The binder covered an acidic stretch of a bacterial ribosome-associated protein. There, a helix rich in glutamates lay beside loops and strands that carried further carboxylates, with a few hydrophobic side chains among them.

Target sequence: MLAKVYSDEYNKTTAKRRKICIKIQRNAYLREDTRRMETIILRGEYIKLGQALKAAGMVESGVEAKEVIQEGLVMVNGETDTRRGRKLYGGDIVLFDGEEIRIEG

Starting design, an 82-residue minibinder: DDEIVLVNFAEFQRLVDGLSAAELERAFARMKRRMYERGESAEARALYYRMKHALRKMKQGRRVRISRRELRDMVRRIREAA

Folding the sequences together gives this model.
């Protein structure tokens, strides 16, 4: 089963609640959280950077989008962009915290 | 120890003494307020937003990749702010 590992090493965590981690699968299977891309298909000419982050589920609100963008944590096409209103067109790629948004349309 | 672990929301809640989603939201708000009041570095602010993003992913039902060190740090900071 791809959903589990048959090694005791991957299932050995049973821990006191205060100081020991709960059951945690060891990281030999990094691929499980390697989905790093969302796609936004444009309905109009463009989408703004803050809107794209929210639509992709990477932030919970427009306020949070503004904050992460202004902190310089977001890149567009390999360059940091601090403008929440940056227009994104088809072919643009946004990167935040190891996750990509590809803009298509 | 930079071992990467996978954590879901229920597992994370147990690490933070069973805090509810609402209690976690308030703890993060307190962390953010203290962070700006104390003038913490850009690195510390970036860490705050990475932690918040991790929490969001867990709340969406995903298992989050996080180093043991970052997880411990996150749990500590949440407990301090809770």
């Amino acid at each position: 089963m791809l959903a589990k590992v048959y090694s005791d090493e991957y299932n050995k965590t049973t821990a006191k609640r205060r100081k020991i981690c709960i059951k945690i699968q060891r990281n030999a299977y990094l691929r499980e959280d390697t989905r790093r891309m969302e796609t936004i298909i444009l309905r109009g000419e463009y989408i703004k950077l803050g809107q794209a982050l929210k639509a992709a589920g990477m932030v919970e609100s427009g306020v949070e989008a503004k904050e992460v963008i202004q902190e310089g944590l977001v890149m567009v096409n390999g360059e940091t962009d601090t403008r929440r209103g940056r227009k994104l067109y088809g072919g643009d790629i946004v990167l935040f915290d190891g996750e990509e948004i590809r803009i298509e349309g | 120890d930079d071992e990467i672990v996978l954590v879901n929301f229920a597992e994370f809640q147990r690490l933070v003494d069973g805090l509810s989603a609402a209690e976690l939201e308030r703890a993060f708000a307190r962390m953010k307020r203290r962070m700006y009041e104390r003038g913490e570095s850009a690195e510390a602010r970036a860490l705050y937003y990475r932690m918040k993003h991790a929490l969001r992913k867990m709340k969406q039902g995903r298992r989050v990749r996080i180093s043991r060190r970052e997880l411990r740090d996150m749990v500590r900071r949440i407990r301090e702010a809770a």

The binder's third helix supplied most of the starting contacts, reaching target Glu60, Glu67, Glu71, Asp97 and Glu99. All structures and binding outcomes here were predictions, with no measured affinities behind them. Each mutant was made by editing the current lead, initially the starting design, and its edits were kept only if it replaced that lead.

## Mutant 1: Arg14→Glu

Modeling suggested that, upon Arg14→Glu, the binder roughly retained its affinity for the target. Arg14, in the first helix, had no stable contact, and glutamate only grazed target Arg18 and Ile20. Binder Leu15 gained packing against target Ile20, while binder Arg65 lost packing against target Asp33. Charge seemed to matter little at this peripheral position.

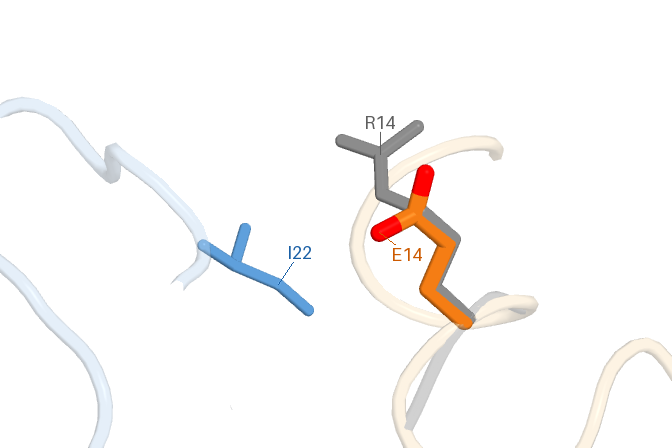
Arg14→Glu is shown with target Ile22, with the old side chain in gray, the new in orange and the target's residues in blue. Each close-up shows one of several predicted models, with close polar atoms joined by dashes; some don't hold up in repeat predictions, and the text doesn't count them.

## Mutant 2: Glu3→Val and Arg50→Glu

With Glu3→Val and Arg50→Glu, the modeled complex seemed far more loosely bound, and no reliable binding arrangement emerged. Glu3, in a loop, had formed a salt bridge with target Arg26, which valine could not replace. Arg50, in the third helix, had rested against target Asp97, which would be expected to repel glutamate. Either edit, or both, could have been responsible.

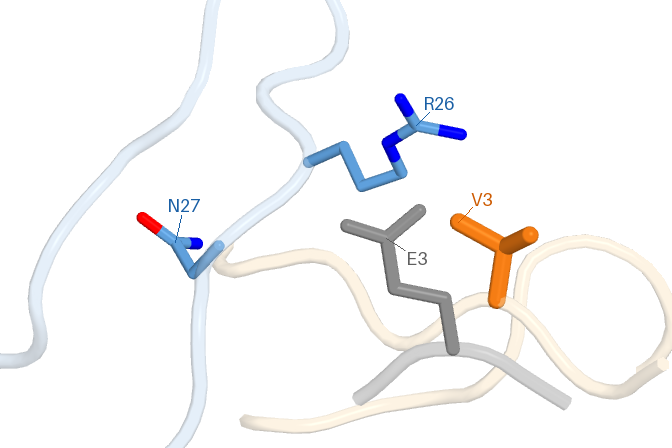
Glu3→Val is shown with target Arg26 and Asn27.

## Mutant 3: Arg63→Leu

When Arg63→Leu was made, predicted recognition of the target improved, and this mutant became the current lead. The loop arginine had only brushed target Glu32 and Asp33, and leucine made no lasting contact. The binder settled into a different position, but the contacts did not explain the gain.

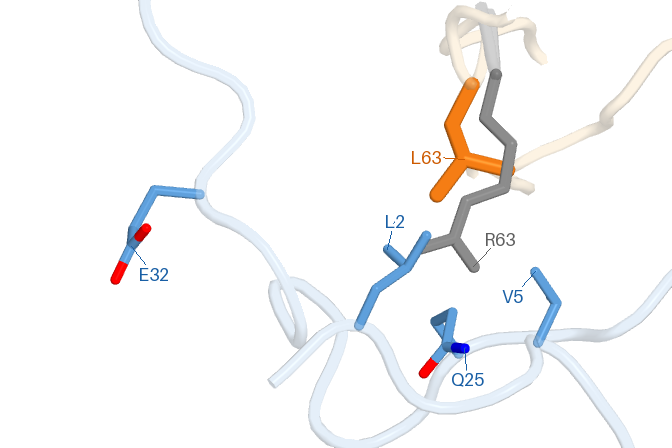
Arg63→Leu is shown with target Leu2, Val5, Gln25 and Glu32.

## Mutant 4: Lys57→Arg

For the Lys57→Arg mutant, the computed result was a loss of binding relative to the current lead. Lys57, in the third helix, had formed a salt bridge with target Glu99. Arginine kept that bridge and added packing, and as the binder shifted, its Glu25 moved away from the like charge of target Glu60. These favorable-looking changes left the loss unexplained.

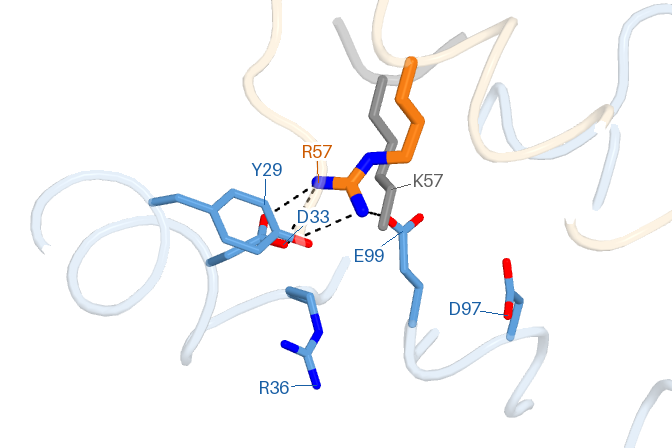
Lys57→Arg is shown with target residues including Arg36, Asp97 and Glu99.

## Mutant 5: Ala21→Glu and Arg50→His

With Ala21→Glu and Arg50→His together, predicted affinity was higher than that of the current lead, and both edits were carried forward. Position 21, in the second helix, had no stable contact before or after. His50 preserved arginine's packing against target Asp97 and added a hydrogen bond, although binder Lys57 lost its bridge to target Glu99 as the binder moved. The new bond was a plausible contributor, but neither edit was tested alone.

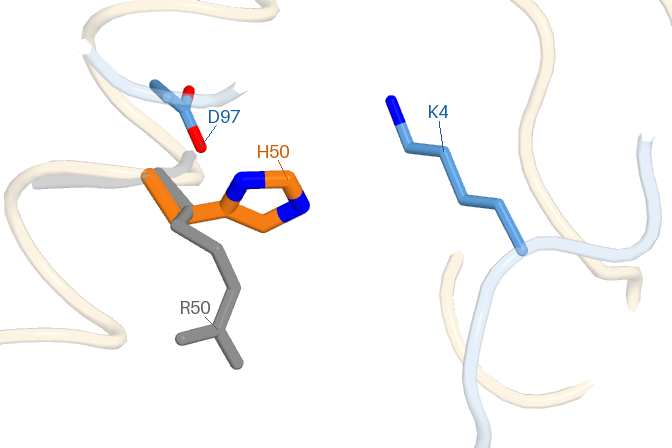
Arg50→His is shown with target Lys4 and Asp97.

## Mutant 6: Lys57→His

Judged against the current lead, Lys57→His conferred greatly diminished binding in the model. Lysine now only grazed target Glu99, whereas histidine formed a hydrogen bond with it. The binder shifted, separating its Glu25 from target Glu60 but breaking the hydrogen bond from its Gln60 to the backbone of target Gly57. A shorter, mostly neutral side chain may have suited this acidic region poorly.

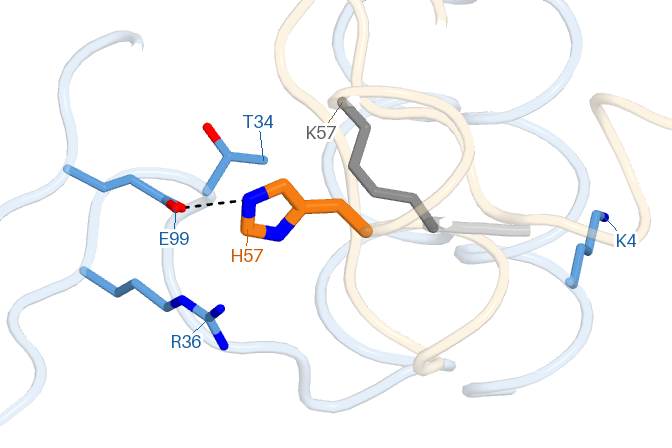
Lys57→His is shown with target Lys4, Thr34, Arg36 and Glu99.

## Mutant 7: His53→Ser

Modeling suggested that His53→Ser left affinity about where it was. His53, in the third helix, had lain against target Phe96, Asp97 and Glu99 and formed a hydrogen bond with Asp97. Serine kept only the Asp97 contacts. Meanwhile, binder Arg56 switched its salt bridge from target Glu60 to Glu99, and binder Lys57 engaged target Asp97, perhaps compensating for the missing ring.

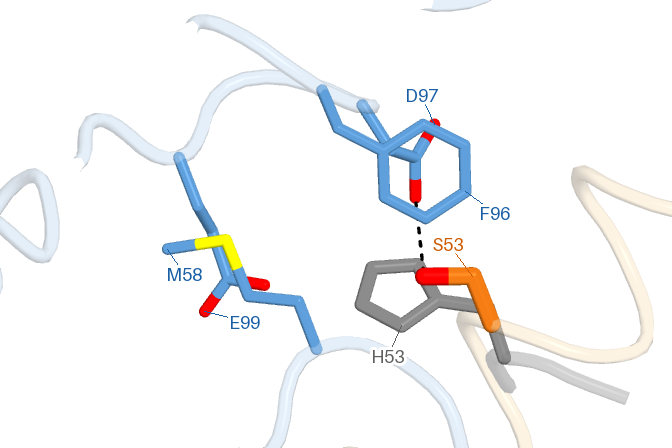
His53→Ser is shown with target Met58, Phe96, Asp97 and Glu99.

## Mutant 8: Arg69→Lys

With Arg69→Lys, the predicted complex seemed about as tightly bound as the current lead. Neither side chain at this fourth-helix position made lasting contact with the target. The binder moved, but the exchange preserved the charge and had no evident interaction to disturb.

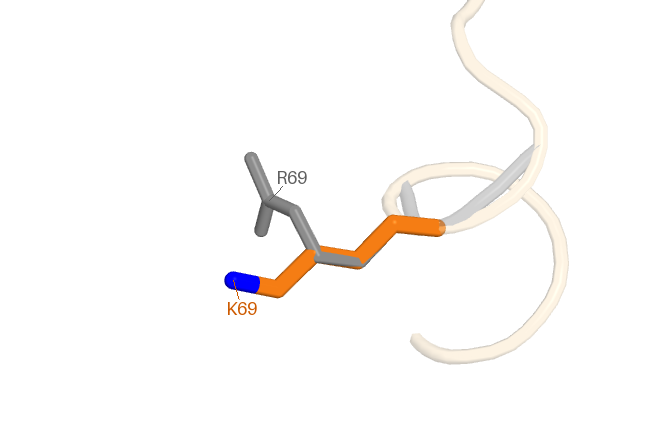
Arg69→Lys is shown, with no target residue close enough to be drawn.

## Mutant 9: Tyr49→Phe and Lys57→Arg

When Tyr49→Phe and Lys57→Arg were made, predicted recognition deteriorated. Tyr49, in the third helix, had packed against target Glu67, Val68 and Leu73 and formed a hydrogen bond with Glu67. Phenylalanine kept the packing and extended it to target Glu71, but lacked the hydroxyl for that bond. Arg57 only skimmed target Asp97 and Glu99. The missing hydroxyl may have mattered, but Lys57→Arg alone had already hurt an earlier lead.

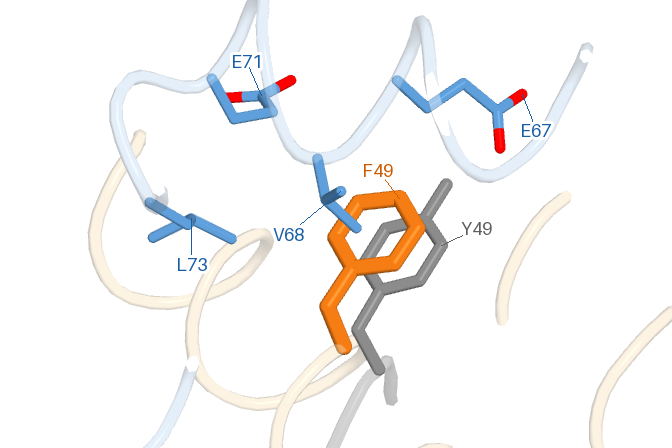
Tyr49→Phe is shown with target Glu67, Val68, Glu71 and Leu73.

## Mutant 10: His53→Ser and Lys57→Arg

For the mutant combining His53→Ser and Lys57→Arg, computed binding was roughly at parity with the current lead. Ser53 retained contacts with target Phe96 and Asp97 but not Glu99. Arg57 formed a salt bridge with target Asp97 and lay against Glu99, while binder Arg56 again traded target Glu60 for Glu99. The small serine may have made room for arginine at position 57, one helical turn away.

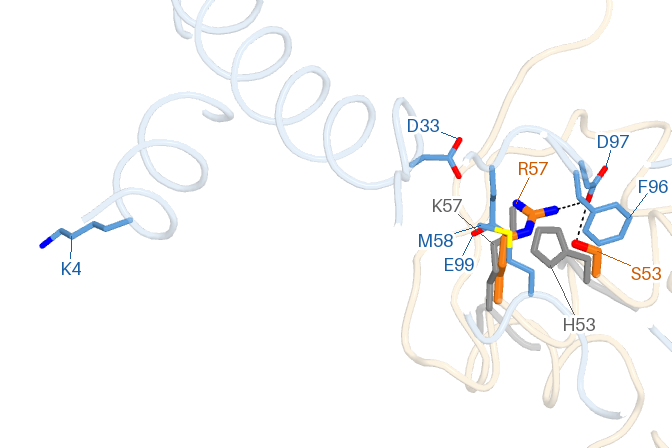
His53→Ser and Lys57→Arg are shown with target residues including Met58, Phe96, Asp97 and Glu99.

## Mutant 11: Ile4→Leu

The Ile4→Leu mutant's predicted affinity was about the same as the current lead's. Isoleucine, in the first strand, had no stable contact, and its isomer leucine only brushed target Asn27. As the binder shifted, its Lys57 regained the salt bridge to target Glu99, with no clear benefit.

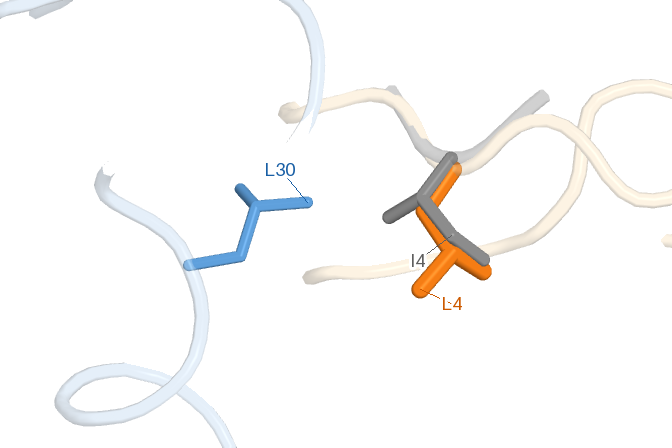
Ile4→Leu is shown with target Leu30.

## Mutant 12: Val64→Leu

Judged against the current lead, Val64→Leu sharply diminished predicted binding. Neither residue at this second-strand position made steady contact, and the only addition was packing between binder Ile4 and target Arg26 as the binder moved. The contacts did not account for the drop. Valine's branching near the backbone favors strands, so leucine may have disturbed the binder's own structure.

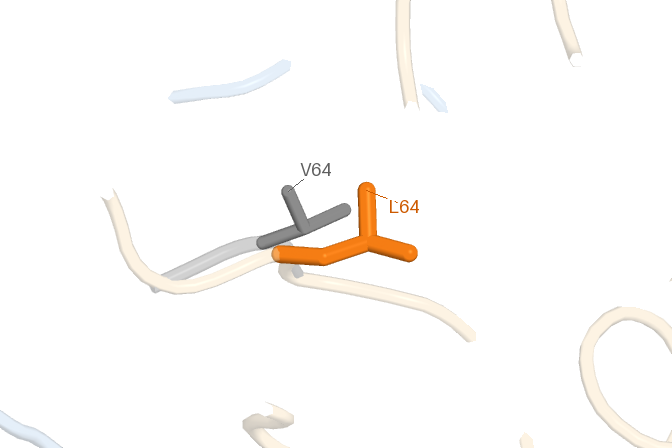
Val64→Leu is shown, with no target residue close enough to be drawn.

## Mutant 13: Ala46→Ile

Modeling suggested that, upon Ala46→Ile, the binder lost a great deal of affinity. Alanine, in the third helix, had just reached target Leu73, whereas isoleucine packed against it and the binder shifted. Such hydrophobic contact often helps, but here the bulky side chain may have kept the helix from seating well.

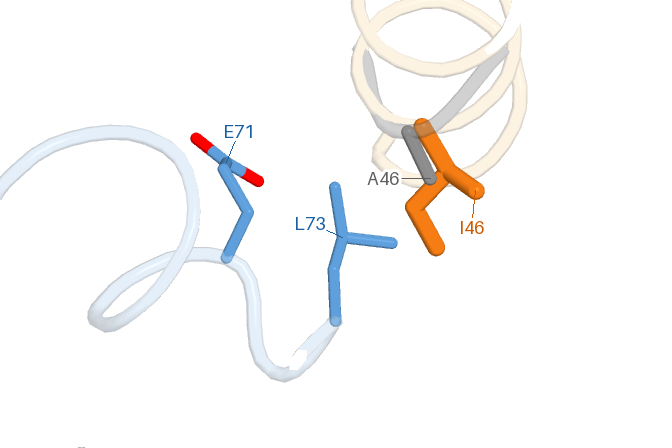
Ala46→Ile is shown with target Glu71 and Leu73.

## Mutant 14: Glu70→Leu

With Glu70→Leu, the modeled complex seemed more loosely bound. The edit exchanged a charge in the fourth helix for a hydrophobic side chain, and neither residue had a persistent target contact. The binder changed position, but the contacts offered no explanation.

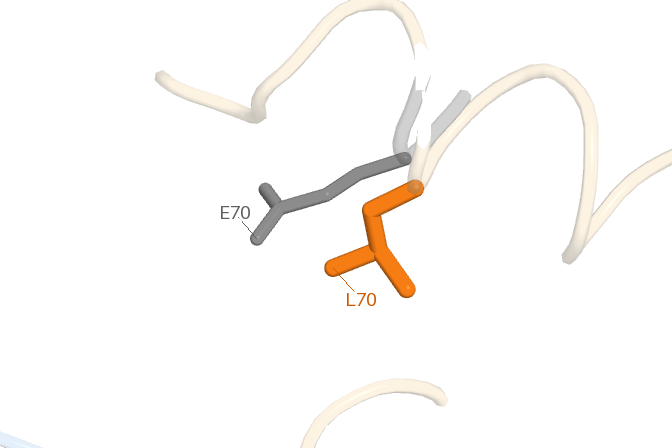
Glu70→Leu is shown, with no target residue close enough to be drawn.

## Mutant 15: Arg56→Ser

When Arg56→Ser was made, predicted recognition improved, and this mutant became the current lead. Arg56, in the third helix, had formed hydrogen bonds with the backbone of target Gly57 and Val59 and a salt bridge with Glu60. Serine contacted only target Glu60, through packing and a hydrogen bond. However, binder Lys32 gained packing against target Glu67, and binder Lys57 recovered its bridge to target Glu99. The smaller residue may have let the whole binder settle more favorably.

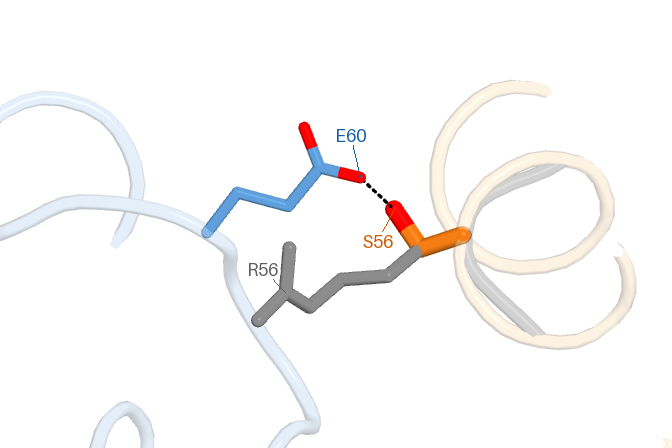
Arg56→Ser is shown with target Glu60.

## Mutant 16: Asn8→Tyr and His53→Ala

For the mutant with Asn8→Tyr and His53→Ala, the computed result was a loss of binding relative to the current lead. Loop position 8 had no stable contact either way. Ala53 still touched target Phe96 and Asp97, but lost histidine's hydrogen bond to Asp97 and its packing against Met58 and Glu99.

Binder Lys57 gained contacts with target Asp97 and Glu99, while binder Lys32, Tyr36 and His50 each lost one. The contacts pointed toward position 53, though the paired edits left the cause uncertain.

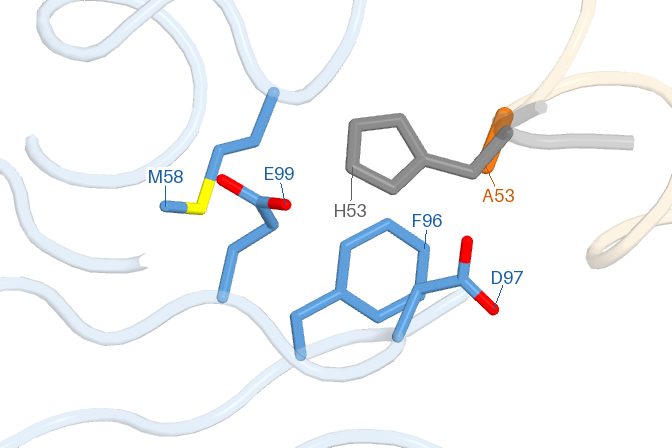
His53→Ala is shown with target Met58, Phe96, Asp97 and Glu99.

## Mutant 17: Arg45→Met

The Arg45→Met mutant's predicted affinity was far lower than the current lead's. Methionine preserved this third-helix position's packing against target Glu71 but could not form arginine's salt bridge. Binder Tyr36 and Tyr49 also lost their contacts with that glutamate, and binder Lys32 stopped packing against target Glu67. Arginine's charge therefore appeared to anchor a wider network on the target's acidic helix.

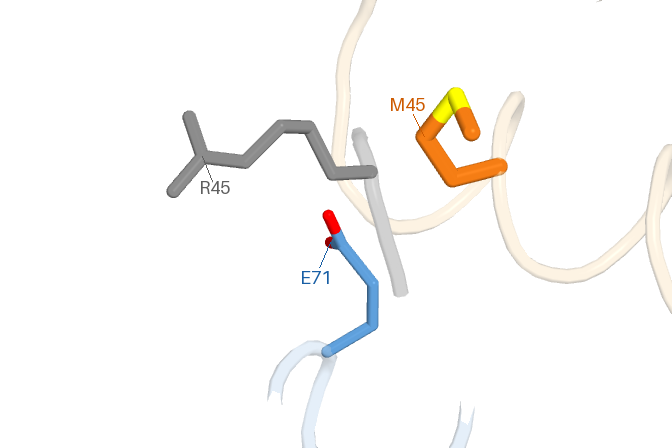
Arg45→Met is shown with target Glu71.

## Mutant 18: His53→Ser

Judged against the current lead, which now carried Ser56, His53→Ser conferred diminished predicted binding. Serine kept the hydrogen bond to target Asp97 but lost packing against Met58 and Glu99. Binder Lys57 gained a bridge to target Asp97, while binder Lys32 and His50 lost packing. Earlier, this edit had been tolerated when Arg56 could swing toward target Glu99. Ser56 could not, which may explain the difference.

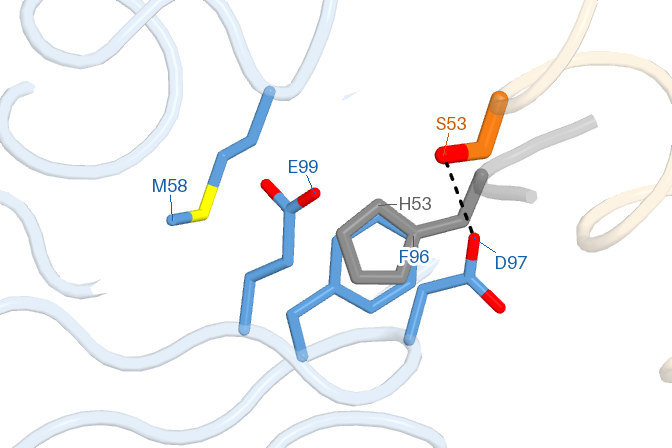
His53→Ser is shown with target Met58, Phe96, Asp97 and Glu99.

## Mutant 19: Asn8→Ser

Modeling suggested that, upon Asn8→Ser, the binder largely retained its affinity. Neither polar loop residue held a target contact. The binder shifted and its Lys32 lost packing against target Glu67, so that contact alone was probably not decisive.

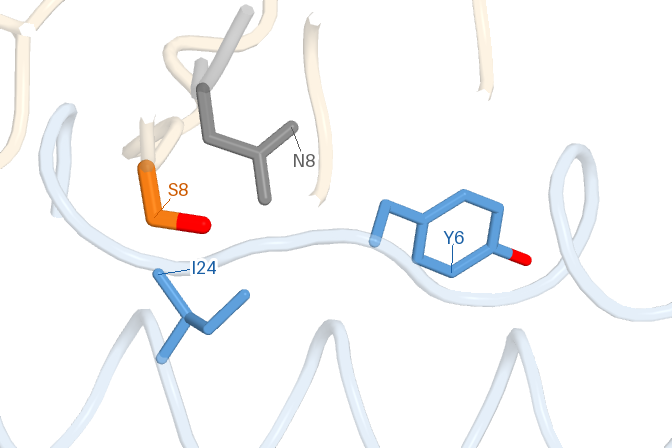
Asn8→Ser is shown with target Tyr6 and Ile24.

## The final design and the target's preferences

The best design overall was mutant 15, carrying Ala21→Glu, Arg50→His, Arg56→Ser and Arg63→Leu. It was predicted to bind far better than the starting design, and its interface was modeled with confidence.

Final sequence: DDEIVLVNFAEFQRLVDGLSEAELERAFARMKRRMYERGESAEARALYYHMKHALSKMKQGRLVRISRRELRDMVRRIREAA

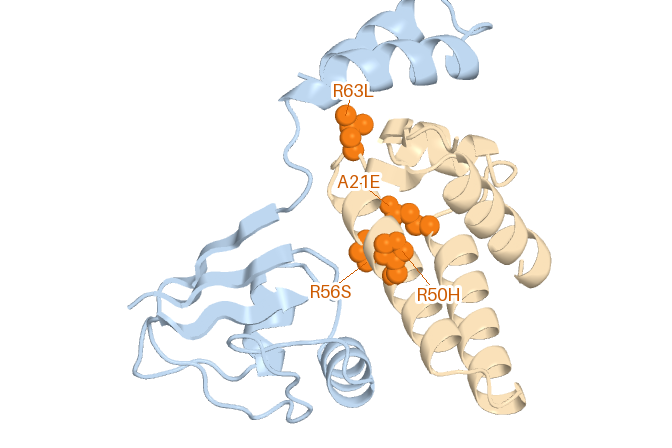
The whole final complex is shown with the target in pale blue, the binder in pale orange and the side chains that differ from the start as orange spheres.

The predictions favored a third helix that met the target's carboxylates with positive charges and hydrogen-bond donors. At one end, binder Arg45 anchored target Glu71 with help from binder Tyr36, while binder Tyr49 and Lys32 engaged target Glu67. Farther along, binder His50 and His53 bonded to target Asp97, and the His53 ring also covered target Met58 and Phe96. Lysine was the preferred residue at binder position 57, facing target Glu99.

Size appeared to matter alongside charge. The models favored alanine at binder position 46 and serine at 56, where binder Lys52 and Lys59 supplied the salt bridges to target Glu60. Away from direct contact, they favored leucine at binder position 63, valine at 64 and glutamate at 70.

The predictions argued against removing the charge at binder position 45, adding bulk at 46, placing histidine at 57, or shrinking 53 once 56 was small. Less certainly, they disfavored an acid at binder position 50 and the loss of the Tyr49 hydroxyl.